Client: The target is a WYL domain-containing protein from Methylococcales: MELTDYIASNRAVAEAVCQRLAHEIDKLGLSATVTYPQYEGSSFELIKDPYTGQQNLCCYWFDQHKRHRLGRLQFNSDGSFYAEYDVSQPHPTKKKWFIESVTAWGQADNMKAEAKLLPMAQ
The starting nanobody, numbered sequentially, is: QVQLQQSGGGLVQAGGSLRLSCAASGRTSSIYRVGWFRQAPGKEREFVGGIRVRSGSTTYADSVRGRFTISRDDAKATVYLQMNSLKPEDTAVYYCATDDFSLHGVPTQETLIWGQGTQVTVSS

The predicted pose of the binder on its target:
Amino acid sequence: MELTDYIASNRAVAEAVCQRLAHEIDKLGLSATVTYPQYEGSSFELIKDPYTGQQNLCCYWFDQHKRHRLGRLQFNSDGSFYAEYDVSQPHPTKKKWFIESVTAWGQADNMKAEAKLLPMAQ
Amino acid sequence: QVQLQQSGGGLVQAGGSLRLSCAASGRTSSIYRVGWFRQAPGKEREFVGGIRVRSGSTTYADSVRGRFTISRDDAKATVYLQMNSLKPEDTAVYYCATDDFSLHGVPTQETLIWGQGTQVTVSS
Repeated sequence: MELTDYIASNRAVAEAVCQRLAHEIDKLGLSATVTYPQYEGSSFELIKDPYTGQQNLCCYWFDQHKRHRLGRLQFNSDGSFYAEYDVSQPHPTKKKWFIESVTAWGQADNMKAEAKLLPMAQ
Repeated sequence: QVQLQQSGGGLVQAGGSLRLSCAASGRTSSIYRVGWFRQAPGKEREFVGGIRVRSGSTTYADSVRGRFTISRDDAKATVYLQMNSLKPEDTAVYYCATDDFSLHGVPTQETLIWGQGTQVTVSS
């Protein structure tokens, strides 16, 4: 099965994940401009799953300048997925940034999501 | 960063049981899944089984299905490998591993975070 077949088979879920992550990001009430995970412009790659050796689709999101990955979405052969996306914000009282980690996981028909504050050193 | 500390293992008679532990520390909120691998002398490292920590869903290699069970203790950030009905063929160094999502990089075995390894020896 070729990369384009995997992308087509998982497109609906990938779009739903982007929408759900964007929704969770909006719920954070952030004051700074945020780069959202979008299906358009996402990078896709087939990987050999490092655990099972099975061929899995991964999707990557990059910052505006394509220098740093902001997140990764992984599809598993059993139809489950996991995504993690980082959002950086200026610290309200210090000259530094902190990161909110937004995650989505589950199956196409049962997606869960949450946002968590990560330690600043991340 | 996440660090994995293993414990358990040792010498056991065929048919016996052992429980291995894999305790995570550091950025444990980023742990999506933990896998167990083993490597016998002169052989390639092979996947034994894994658990997705948020759902509890488990997967096992055919060679251990029905004999090994993976479980978790969220309060201790620890994953266990319960090995029952052990055979001499199960003799190996066992490793736990987890994904490194902190860089969102392409996952390979080289980019996993590995525990230090635990020897399991099963005698006849």

Consultant: Every structure and outcome here is predicted, and none is measured.

Client: The first mutant combines G35Y in CDR1 with V106W in CDR3. G35 grazes target Y51, and V106 grazes target E45, I47, Y60 and R69. Which way does affinity shift?

Consultant: Sharply downward, in the prediction. No reliable binding arrangement emerges. The added bulk may not fit, though neither edit can be singled out.

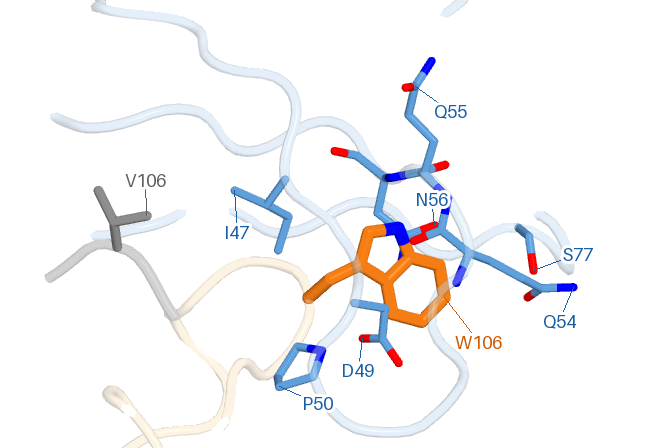
V106W overlaid on the earlier pose near target I47, D49 and P50, with the old side chain gray, the new orange and target residues blue. Here and below, any dashes link polar atoms that lie close in one sampled model; the discussion ignores those that don't recur across predictions.

Client: Are S29T in CDR1 and A97S in CDR3 a help or a hindrance? The old residues only brush target K116 and Y51, respectively.

Consultant: A predicted hindrance. T29 makes only glancing contacts. S97 hydrogen-bonds to Y51, but binder D99 loses its packing and a hydrogen bond there, perhaps a poor exchange.

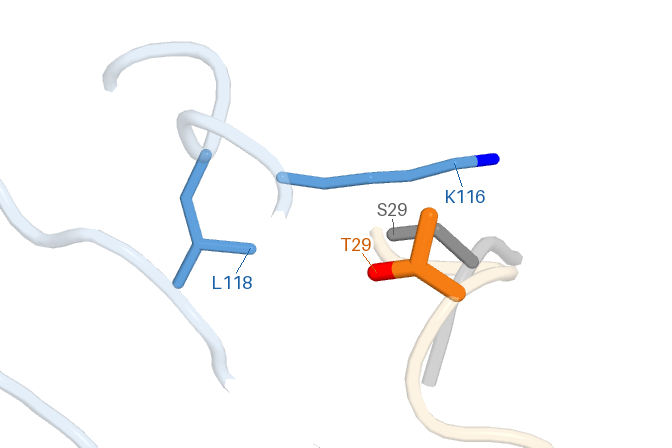
S29T beside target K116 and L118.

Client: F101 in CDR3 rests against target R72, Y82 and E84. Does F101N bind more tightly or more loosely than the current lead?

Consultant: Far more loosely, as modelled. N101 hydrogen-bonds to target R69, the nanobody shifts, and binder Y32 and R52 lose their bonds to target N76 and D78. A small polar amide probably cannot replace the ring's broad nonpolar surface.

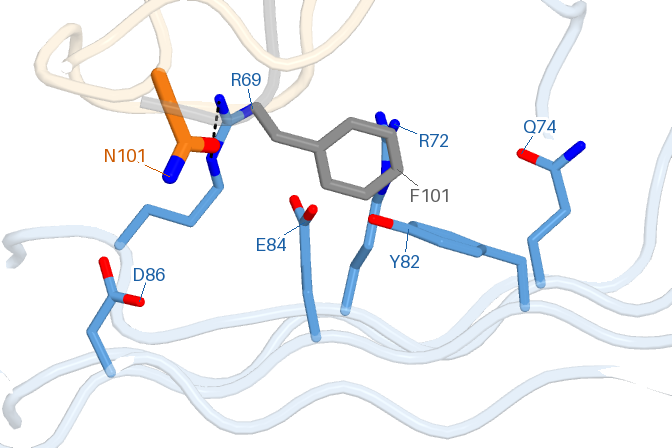
F101N with target R69, R72, Y82 and E84.

Client: H104 in CDR3 lies against target R69, L70, G71, E84 and D86, hydrogen-bonding to R69, L70 and D86. Does H104Y gain or lose affinity?

Consultant: It loses predicted affinity. Y104 packs only on R69, although neighboring backbone forms new bonds there. Tyrosine seems a poor match for histidine's compact, polar site.

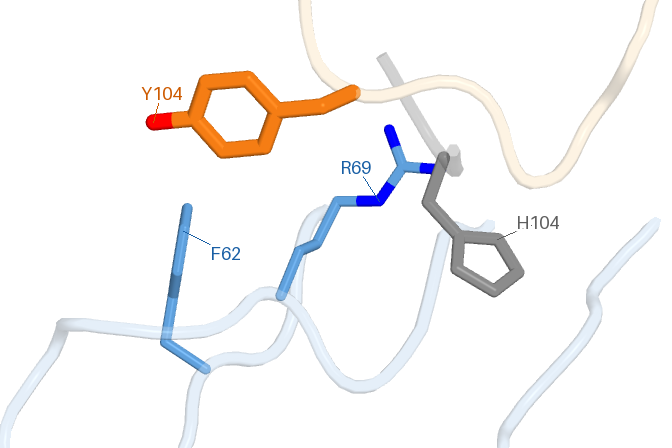
H104Y near target F62 and R69, with the old binder overlaid on the new pose.

Client: F101D replaces the ring on target R72, Y82 and E84, while Q109L replaces a CDR3 residue that touches target P50 and bonds to its backbone. Is this mutant worse than the current lead?

Consultant: Yes, its computed binding is much worse. D101 sits near the likewise negative E84, L109 hardly reaches P50, and the pose moves. Repulsion and lost contacts could both contribute.

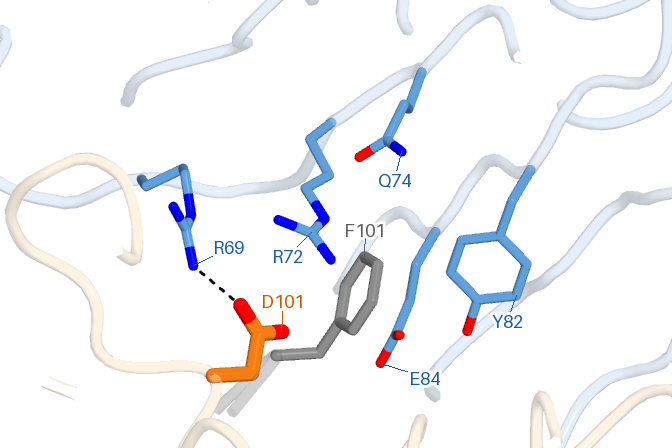
F101D among target R72, Y82 and E84.

Client: In CDR3, A97 skims target Y51, and L112 packs against target P50 and Y51. Do A97F and L112V improve complementarity?

Consultant: No, predicted binding worsens. F97 packs on Y51, but V112 scarcely meets it. The binder repositions, breaking its D99 salt bridge to target R72. Redistributing bulk around Y51 may unsettle the fit.

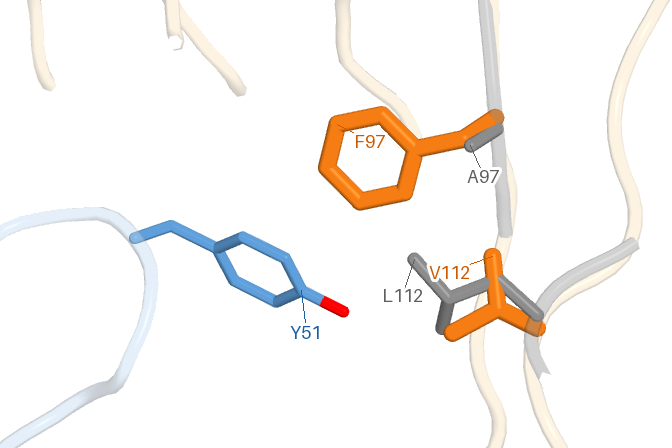
A97F and L112V around target Y51, with the old binder overlaid on the new pose.

Client: Y32 in CDR1 hydrogen-bonds to target N76 and leans on target Y82. Which way does Y32F move affinity?

Consultant: Steeply down, by prediction. F32 lies against target E84 in a shifted pose, and binder R52 loses its salt bridge to target D78. Only a hydroxyl is removed, so its bond to N76 probably helps position the nanobody.

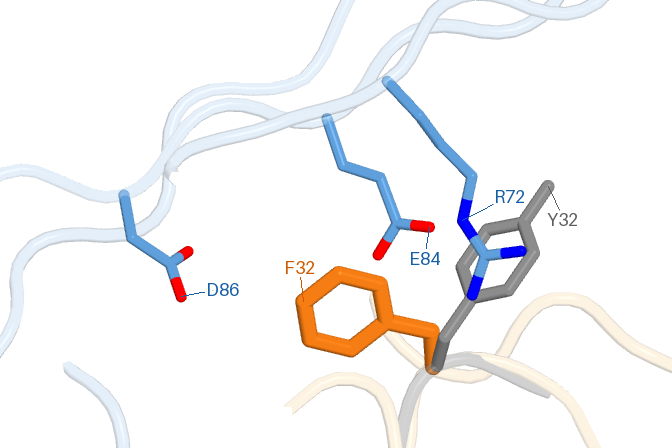
Y32F near target R72, E84 and D86, with the old binder overlaid on the new pose.

Client: What is your verdict on G35S alone, at the glycine grazing target Y51?

Consultant: A major hindrance, with no dependable pose predicted. Since even serine fails, this position may lack room for a side chain or need glycine's backbone freedom.

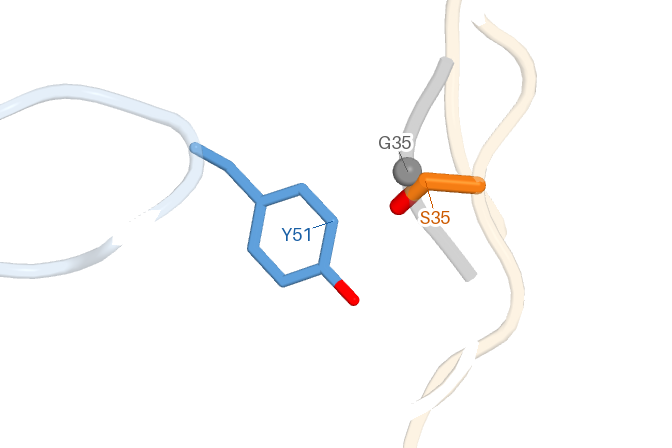
G35S beside target Y51.

Client: T98 in CDR3 makes only faint contact with target Y51. Is T98I tighter or looser than the current lead?

Consultant: Tighter, as computed, so it becomes the current lead. I98 still hardly touches Y51. Binder R54 gains contacts with target T103, and binder A97 gains a backbone bond to Y51, while binder D99 loses its salt bridge to target R72. These contacts don't clearly explain the gain, which may come from loop shape.

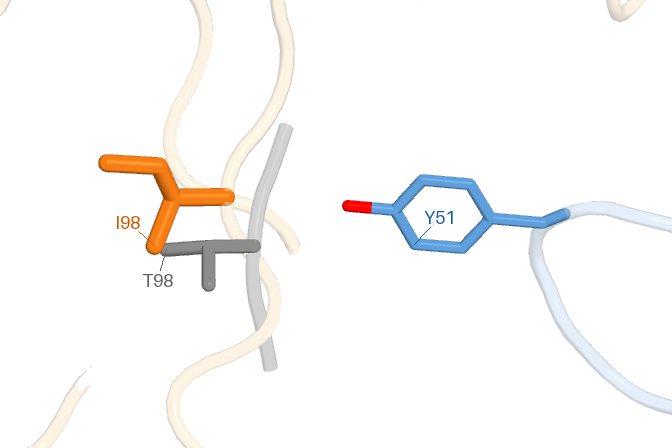
T98I beside target Y51.

Client: R33 in CDR1 forms a salt bridge with target D49, and meets target Y51 through packing and a backbone bond. With T98I in place, does R33E gain or lose affinity?

Consultant: It is predicted to lose affinity. E33 keeps both Y51 contacts but puts negative charge beside D49, presumably turning attraction into repulsion.

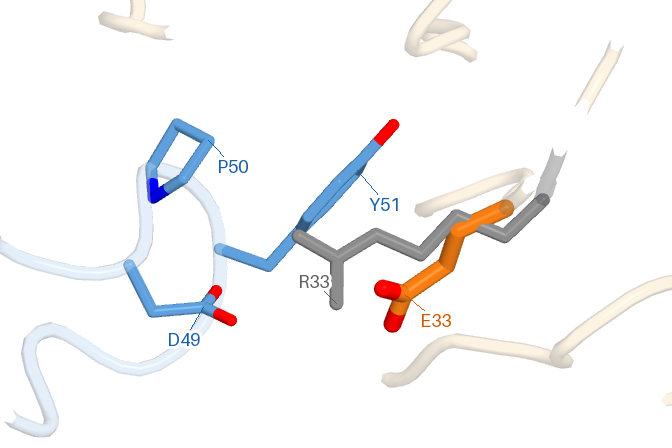
R33E with target D49, P50 and Y51.

Client: In CDR1, S30 has no lasting target contact, while Y32 engages target N76 and Y82. Do S30T and Y32L make a worse binder?

Consultant: Yes, far worse in the model. T30 stays unengaged, L32 settles on target E84, and the shifted pose puts binder R52 near the likewise positive target R72. The resemblance to Y32F suggests that losing tyrosine matters, though the edits aren't separated.

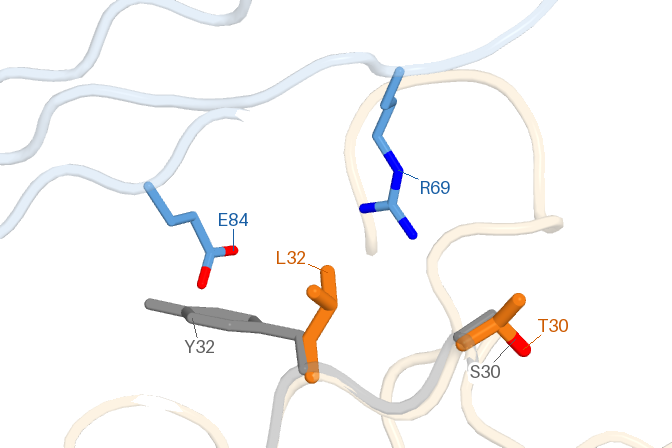
Y32L and S30T with target R69 and E84, with the old binder overlaid on the new pose.

Client: Y32W replaces that same partner of N76 and Y82, and S102I replaces a CDR3 serine whose backbone bonds to target R72. Is the fit improved?

Consultant: No, modelled binding worsens greatly. W32 keeps Y82 but loses the N76 bond. I102 packs against target R69, L70, G71, E84 and D86, while binder L103 loses its packing on R69 and G71. Either the missing hydroxyl at 32 or crowding at 102 could be responsible.

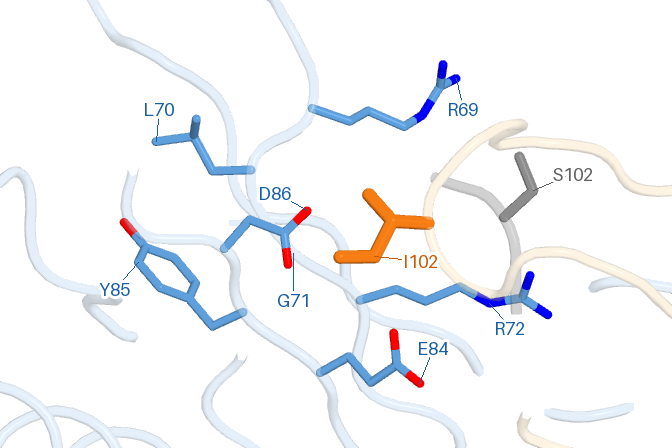
S102I among target R69, L70, G71, E84 and D86.

Client: In the current lead, F101 covers target R72, Q74, Y82, A83 and E84. Where does F101Y send affinity?

Consultant: Far downward, the prediction says. Y101 packs on and hydrogen-bonds to E84, but leaves its other partners as the pose shifts. The site apparently prefers a ring with no polar tip.

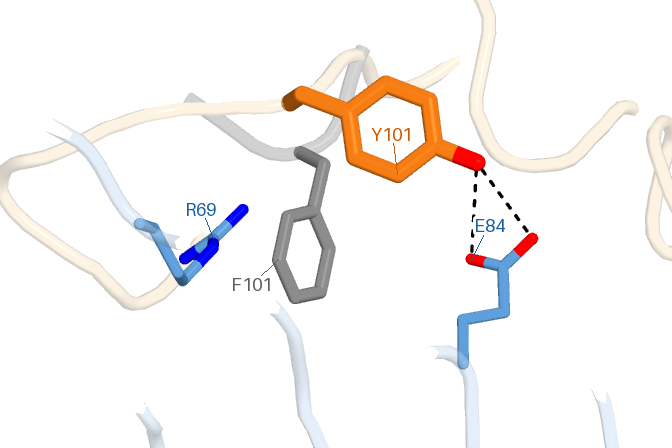
F101Y near target R69 and E84, with the old binder overlaid on the new pose.

Client: I98 brushes target Y51, and S102 bonds to target R72 through its backbone. Do I98P and S102V together help or hinder?

Consultant: They are predicted to help, and both carry forward into the current lead. P98 still only grazes Y51, and V102 keeps the backbone bond. A few contacts vanish elsewhere, so contacts don't explain the result. Proline and branched valine may stiffen CDR3 favorably, but neither earns the credit alone.

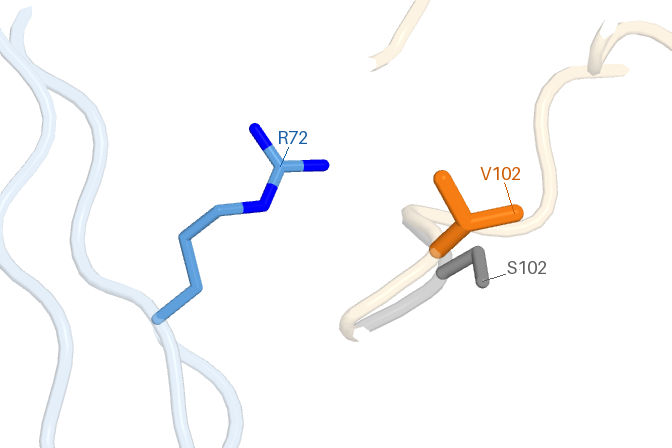
S102V beside target R72.

Client: R33 still pairs with target D49 and rests on target Y51. Does R33S bind more tightly or more loosely?

Consultant: Much more loosely, by computation, and no convincing pose remains. Serine lacks both the charge for D49 and, probably, the length to cover Y51, which glutamate still manages.

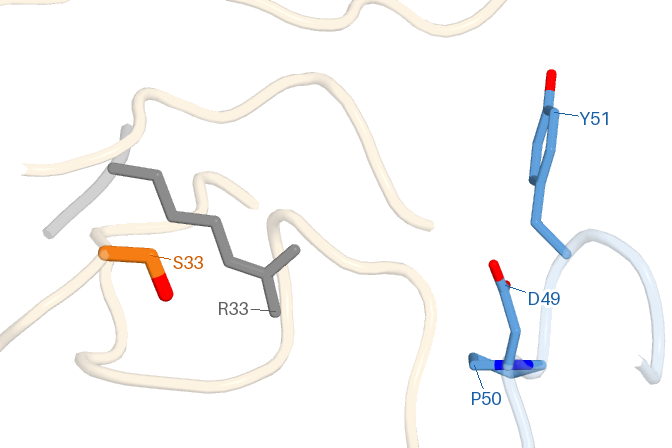
R33S with target D49, P50 and Y51.

Client: R33I replaces that same partner of D49 and Y51, and D100E lengthens a CDR3 residue skimming target E84. Is affinity gained or lost?

Consultant: Much predicted affinity is lost, again without a trustworthy pose. Removing arginine could suffice, as R33S suggests, leaving the effect of D100E unknown.

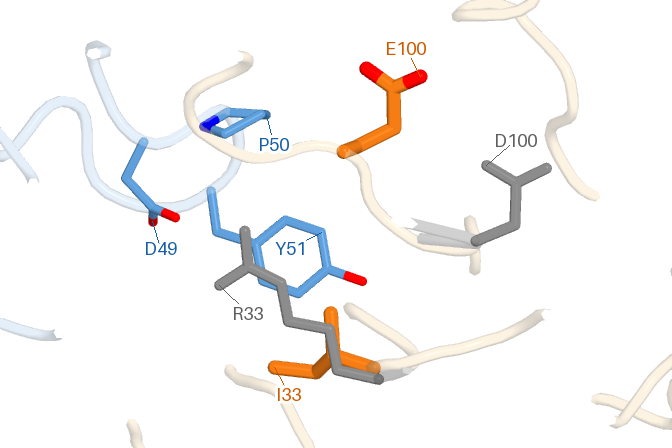
R33I and D100E overlaid on the earlier pose, with target D49, P50 and Y51.

Client: Which design comes out best overall?

Consultant: The one carrying T98P and S102V relative to the start. Its predicted binding is far better, and its interface is modelled with confidence: QVQLQQSGGGLVQAGGSLRLSCAASGRTSSIYRVGWFRQAPGKEREFVGGIRVRSGSTTYADSVRGRFTISRDDAKATVYLQMNSLKPEDTAVYYCAPDDFVLHGVPTQETLIWGQGTQVTVSS

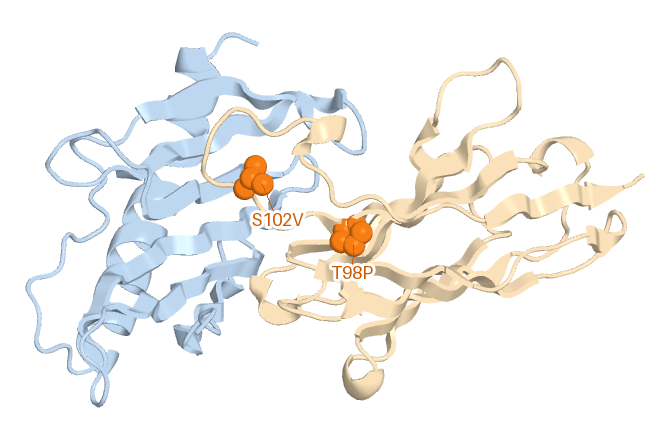
The final complex, with the target pale blue, the binder pale orange and the side chains changed from the start as orange spheres.

Client: What does this target want from a binder?

Consultant: The predictions favor enclosing target Y51 with binder R33, F37, F47, D99 and L112, with glycine at 35 and arginine's charge at 33 facing target D49. They favor tyrosine at 32, bonding to target N76, and phenylalanine at 101, over target R72, Q74, Y82 and E84. Binder R52 and R54 pair with target D78 and E114, although neither is tested by an edit.

In CDR3, they favor proline at 98 together with valine at 102, in a loop whose backbone bonds to target R69 and R72, and histidine over tyrosine at 104. They disfavor side chains at 35, polar groups at 101, replacing Y32 or R33, and acidic residues facing target D49 or E84.